Engineer: A tryptophan sits in a strand at this site, among tyrosines, histidines and acidic residues. The target is a DUF1292 domain-containing protein from Flammeovirga, and the binder is an antibody Fv.

Target: MKTFKGVSIIDTDGKKKEFIIGAPFLGDESREIEEVYVEDWHQYPLVIVKTSLGEQHFADVAFEMLYEE

Starting Fv: VH: QVQLQQSGAELARPGASVKLSCKASGYDFEFLIMQWLKQRPGQGLEWIGAILPSNGVTKFTQKFKDKATLTADKSSTTAYMQLSSLASEDSAVYYCARPETPRSPYAYWGQGTTLTVSS VL: QAVVTQESALTTSPGETVTLTCRSSTGAITEKDYANWVQEKPDHLFTGLIGGTSDRLPGVPARFSGSLIGDKAALIITGAQTEDEAIYFCALVLKDEDVFGGGTKLTVL

The predicted pose of the binder on its target:
Amino acid sequence: MKTFKGVSIIDTDGKKKEFIIGAPFLGDESREIEEVYVEDWHQYPLVIVKTSLGEQHFADVAFEMLYEE
Amino acid sequence: QVQLQQSGAELARPGASVKLSCKASGYDFEFLIMQWLKQRPGQGLEWIGAILPSNGVTKFTQKFKDKATLTADKSSTTAYMQLSSLASEDSAVYYCARPETPRSPYAYWGQGTTLTVSS
Amino acid sequence: QAVVTQESALTTSPGETVTLTCRSSTGAITEKDYANWVQEKPDHLFTGLIGGTSDRLPGVPARFSGSLIGDKAALIITGAQTEDEAIYFCALVLKDEDVFGGGTKLTVL
């Protein structure tokens, strides 16, 4: 069974970003990623990364859910 | 402490434009959706639209897509709404609001900005 | 075009339980409509109370709760207090927009 570990996105700037549970948010060691999920936002996908400072939202992005083997 | 501080009251003439601001503090402004609402005197609330400051993605109701322009300045943590071609029906109190989660989009509100459009 | 309907006014007394309701013209309200409840006090002081039908927001007193009752969303105030006198708005998160009800003026006497 595969275990969910995070999400990979390509933002509107074309840059790939990865959000892995337990890892720092965008390199910020003070913000550990606690949860990653996708929610509907007016019936479009919204990628949500939750850290100690609350939620971070990513809209209009390509994304891929990541799993451990 | 989450705070949304909106700009002061505006008086404008028909046909003009106005730019309203919402200064955010106490949270990660860049990565959280900001929403805008309109309340006419003695009436309910209308949803205008939303912006994600990090990449500038916006969504509007059909009614406001040609009336309102949403922008954000990440360095000052300030969201802006410009209203164009003002008419009397644009007289209202305008609010910014941010979510707690996507399922609770109206958790924290600014104090409102009153816009009066008169000849 | 969805229309969200609320009672225009309700009166209660301190200590009483009062229920405010929210109905959609397009059918039964479900968990996927993410019903929200917002309080407006003078002058234009808005505070979120409930999101996602029943999730109490941080700092909101425990006397406020939300649920679905039949086809409607409900805000329940258990043991109303005089400071609860306010206008309460219901909002639904729909496909193309959020839709607010007209608001319920709650009087606590």

How should I read what follows?

Analyst: Every structure and outcome here is computed, and none is measured. Numbering runs sequentially along each chain. Antibody residues are marked heavy or light, while unmarked ones, like that tryptophan, W41, are the target's.

Engineer: What does heavy V57→F do, in CDR-H2?

Analyst: The valine touches only D60. The mutant comes out ahead in the prediction and becomes the baseline. Phenylalanine keeps D60 and reaches W41, Y44 and A59, probably covering an aromatic patch that valine is too short to reach.

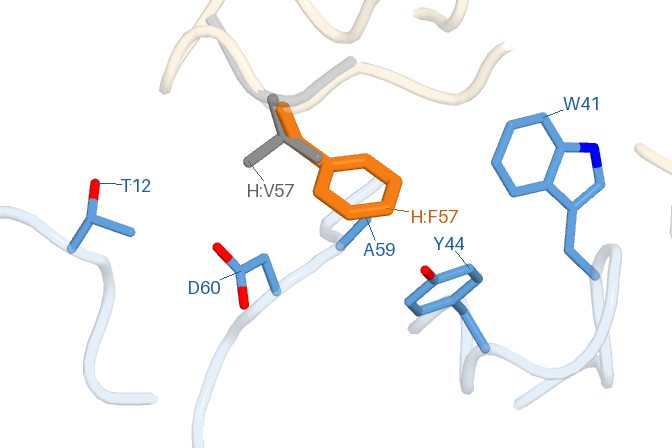
Heavy V57→F near W41, Y44, A59 and D60, with the old side chain gray, the new one orange and target residues blue. In every panel, a dashed line is a polar contact in that particular model; the text counts only contacts that most of the models share.

Engineer: And light E97→D + light D98→S, in CDR-L3?

Analyst: The glutamate grazes H42, and the aspartate hydrogen-bonds to it. This pair ranks higher, so both substitutions join the baseline. Light S98 keeps that bond, and light D97 adds one through its backbone. Shorter side chains may settle the loop around H42, though neither earns separate credit.

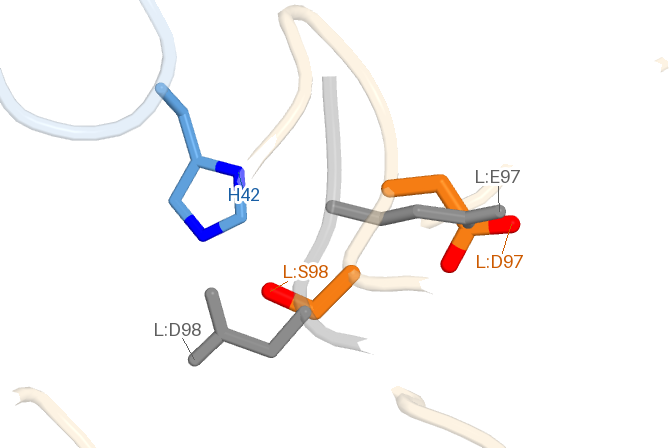
Light E97→D + light D98→S beside H42.

Engineer: What about heavy D28→L + heavy F57→V?

Analyst: The aspartate, in CDR-H1, forms a salt bridge with R31 and touches Q56, while the phenylalanine covers the W41 patch. The mutant ranks lower, leaving the baseline unchanged. Leucine lies against F25, R31 and Q56, but valine retreats to D60 alone. Undoing the earlier aromatic gain is the likely cost.

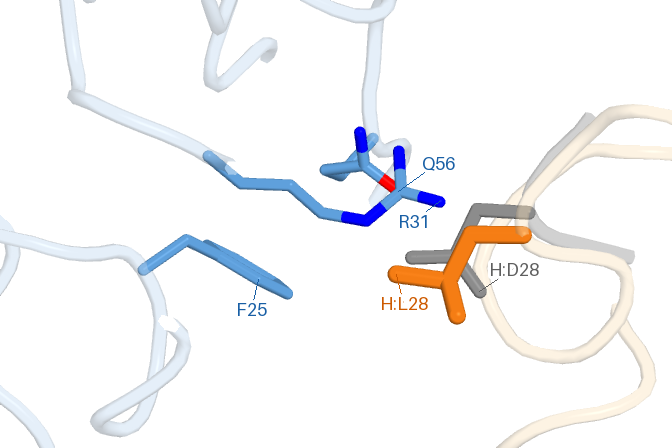
Heavy D28→L with F25, R31 and Q56.

Engineer: How does heavy L32→F + heavy R103→P fare?

Analyst: The leucine, in CDR-H1, meets E55 and H57; the arginine, in CDR-H3, meets E39. Together the substitutions come out behind and are dropped. Phenylalanine keeps the same partners, and proline touches Y37, E39 and W41. However, heavy D28 loses its salt bridge and heavy F31 leaves F25 and L26, suggesting that CDR-H1 is displaced.

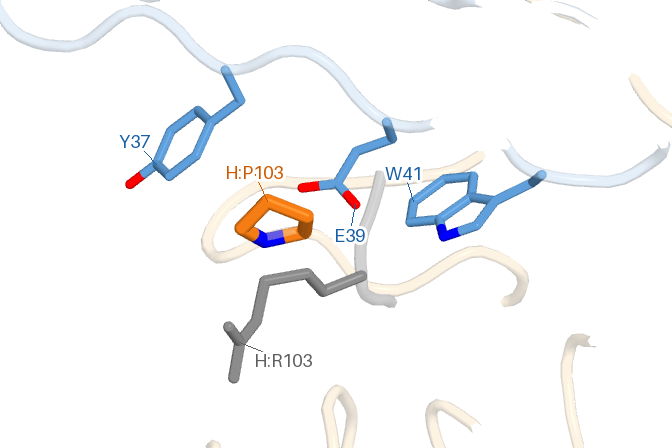
Heavy R103→P with Y37, E39 and W41, the old binder laid onto the new pose.

Engineer: Take heavy P102→K, in CDR-H3.

Analyst: Proline rests against E39, L46, I48 and H57. Lysine ranks lower, so proline stays. The new residue gains Y37, a salt bridge with E39 and a backbone hydrogen bond to E55, but gives up L46 and H57, and heavy R103 loses E39. A charge may be a poor trade on this partly hydrophobic surface.

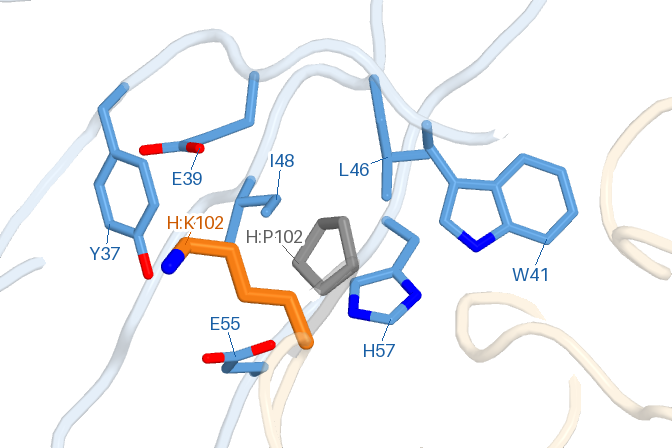
Heavy P102→K among Y37, E39, W41, L46, I48, E55 and H57.

Engineer: What happens with heavy F57→L + light L94→G?

Analyst: The ring spans W41, Y44, A59 and D60, and the CDR-L3 leucine bonds to H42 through its backbone. The prediction puts this mutant far behind the baseline. Glycine keeps the bond, but heavy L57 reaches only Y44, and heavy N55 loses its hydrogen bond to D11. Reduced coverage probably hurts, and glycine may also loosen its loop.

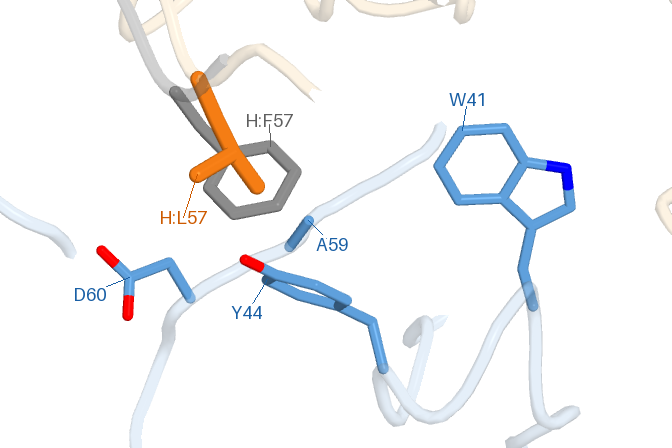
Heavy F57→L with W41, Y44, A59 and D60.

Engineer: And heavy D28→L + heavy Y106→D?

Analyst: The aspartate pairs with R31, while the CDR-H3 tyrosine only brushes H42. The mutant ranks about level and is not adopted. Leucine meets F25 and R31, and heavy D106 has no stable partner. The salt bridge looks replaceable, unless opposing effects cancel.

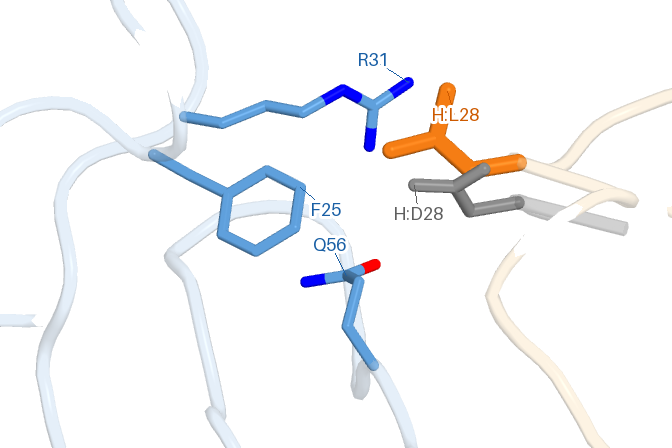
Heavy D28→L near F25, R31 and Q56.

Engineer: What of heavy F57→M + light L94→Q?

Analyst: These again replace the ring over the W41 patch and the leucine whose backbone bonds to H42. The mutant ranks far lower, and the baseline stands. Glutamine preserves that bond, but methionine retains only D60. The hydrogen bonds from heavy N55 to D11 and light S98 to H42 disappear, so both loops may be disturbed.

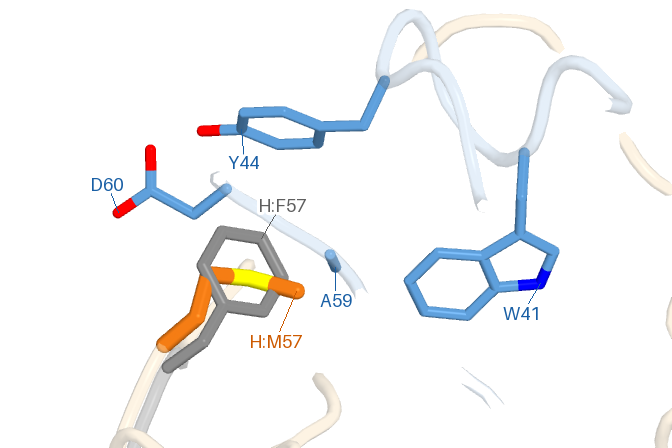
Heavy F57→M with W41, Y44, A59 and D60.

Engineer: How about heavy D28→R + heavy N55→S?

Analyst: The aspartate complements R31, and the CDR-H2 asparagine hydrogen-bonds to D11 and the backbone of A59. This mutant falls far behind and is discarded. Arginine brings positive charge next to R31, while serine loses both bonds and merely skims T12. Repulsion and lost bonding could each contribute.

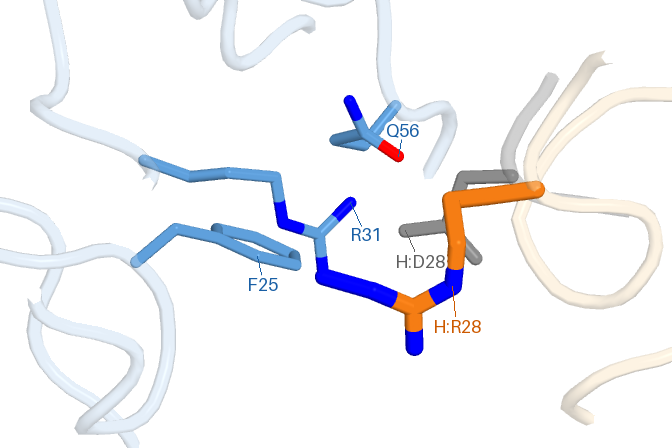
Heavy D28→R near F25, R31 and Q56.

Engineer: Consider heavy I33→R + light Y34→S.

Analyst: The CDR-H1 isoleucine nestles against W41, L46 and H57. The CDR-L1 tyrosine hydrogen-bonds to E39 and the backbone of D40. The pair ranks far lower and is not kept. Its placement on the target is too uncertain to read contacts from, though burying a charge and removing those bonds are plausible costs.

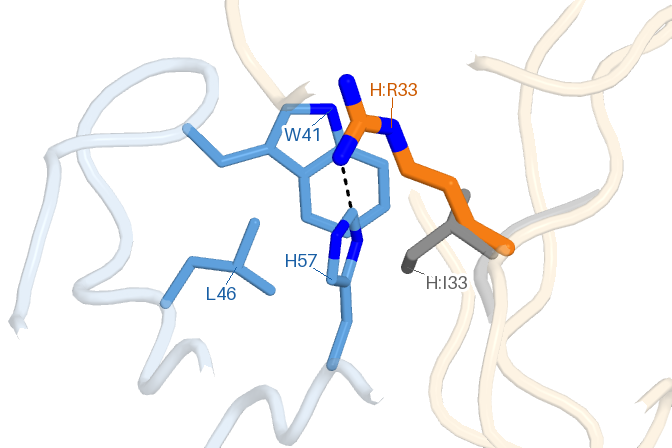
Heavy I33→R with W41, L46 and H57.

Engineer: What does heavy F57→M do alone?

Analyst: It replaces the ring touching W41, Y44, A59 and D60. The mutant comes out behind, so phenylalanine remains. Methionine makes only glancing contact with W41, A59 and D60, suggesting that a flexible chain cannot stand in for a flat ring. The drop is smaller than with light L94→Q included, which implicates that substitution too.

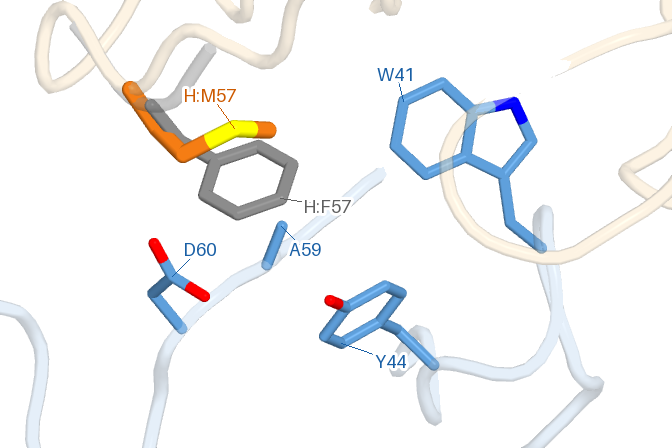
Heavy F57→M on its own, beside W41, Y44, A59 and D60.

Engineer: And heavy L32→F + light L94→F?

Analyst: The heavy leucine touches E55 and H57, and the light one makes its backbone bond to H42. The mutant ranks far below the baseline, which stays. Both phenylalanines keep those contacts, but heavy P99 and heavy P102 lose H57, and heavy T101 loses E55. The added bulk may nudge CDR-H3 away.

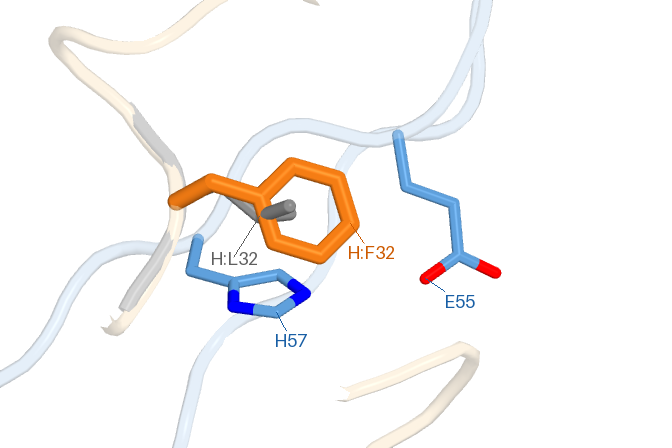
Heavy L32→F with E55 and H57.

Engineer: What about heavy F31→Y, in CDR-H1?

Analyst: Phenylalanine lies against F25, L26, Q56 and F58, with a backbone-to-backbone hydrogen bond to H57. The prediction is essentially a tie, and the baseline is retained. Tyrosine keeps all those contacts, so the ring apparently does the work and the hydroxyl adds little.

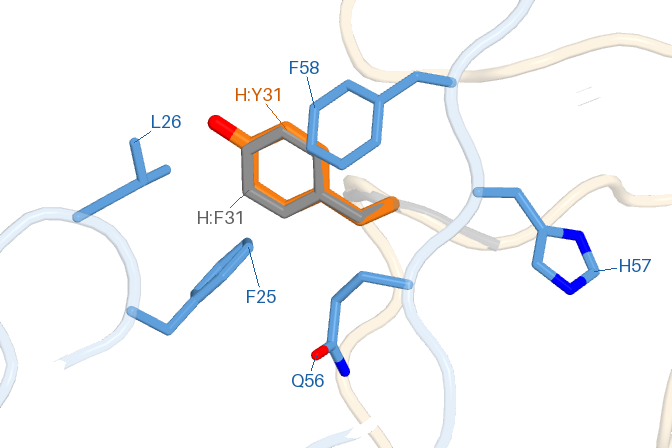
Heavy F31→Y among F25, L26, Q56, H57 and F58.

Engineer: How does heavy L32→I + heavy I33→R fare?

Analyst: The leucine contacts E55 and H57; the isoleucine contacts W41, L46 and H57. The mutant comes out far behind and is set aside. Again the model finds no reliable binding position. Heavy I33→R is common to both such cases and is the likely culprit, although it never appears alone.

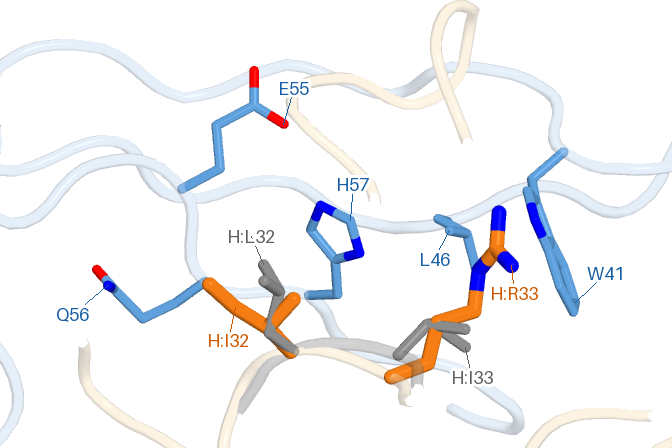
Heavy L32→I + heavy I33→R near W41, L46, E55, Q56 and H57, the mutant laid onto the earlier design's pose.

Engineer: And heavy D28→L + heavy P102→Y?

Analyst: The aspartate meets R31 and Q56, and the proline meets E39, L46, I48 and H57. This mutant ranks higher, and both substitutions are carried forward. Leucine touches F25, R31 and Q56. Tyrosine lies against Y37, E39 and I48, with a backbone hydrogen bond to E55. Lysine reaches those same partners, so an uncharged ring may suit them better, but the leucine could share the credit.

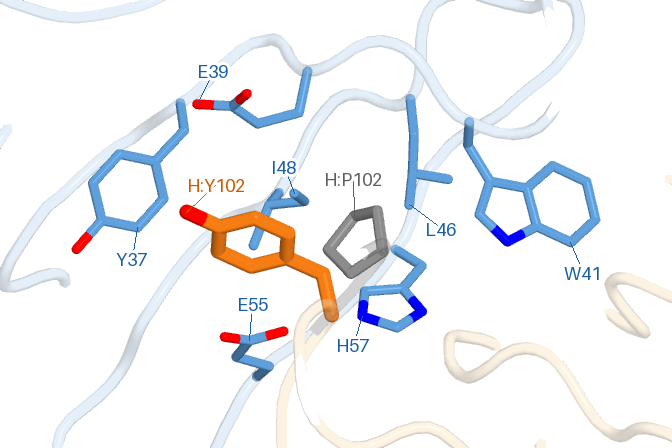
Heavy P102→Y among Y37, E39, W41, L46, I48, E55 and H57.

Engineer: Which design is best overall?

Analyst: That one, combining heavy D28→L + heavy V57→F + heavy P102→Y + light E97→D + light D98→S. It ranks far above the start, with a confidently predicted interface.

Final Fv: VH: QVQLQQSGAELARPGASVKLSCKASGYLFEFLIMQWLKQRPGQGLEWIGAILPSNGFTKFTQKFKDKATLTADKSSTTAYMQLSSLASEDSAVYYCARPETYRSPYAYWGQGTTLTVSS VL: QAVVTQESALTTSPGETVTLTCRSSTGAITEKDYANWVQEKPDHLFTGLIGGTSDRLPGVPARFSGSLIGDKAALIITGAQTEDEAIYFCALVLKDDSVFGGGTKLTVL

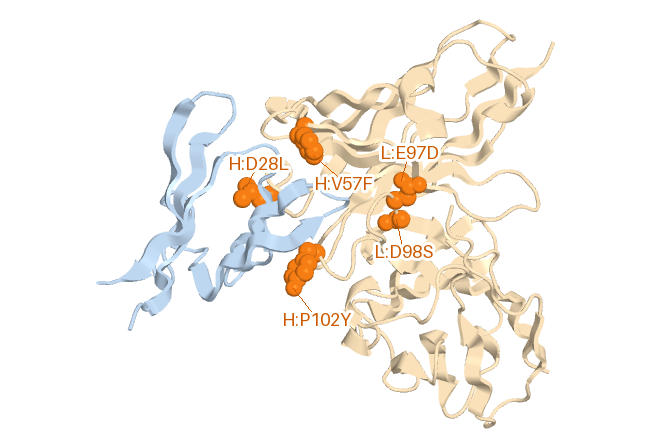
The whole final complex, with the target pale blue, the binder pale orange and side chains that differ from the start as orange spheres.

Engineer: So what does this target want?

Analyst: The predictions favor aromatic rings at heavy 57 over W41 and Y44, at heavy 31 against F25 and F58, and probably at heavy 102 beside Y37 and I48. They favor keeping heavy L32 against H57, hydrophobic heavy I33 against W41 and L46, and heavy N55 bonded to D11 and A59. Heavy 28 accepts leucine or aspartate. Light CDR-L3 supplies hydrogen bonds to H42 and Q43, apparently doing best with light L94 intact.

They disfavor valine, leucine or methionine at heavy 57 and lysine at heavy 102. On evidence from paired substitutions only, also avoid arginine at heavy 28 or heavy 33, and phenylalanine at heavy 32.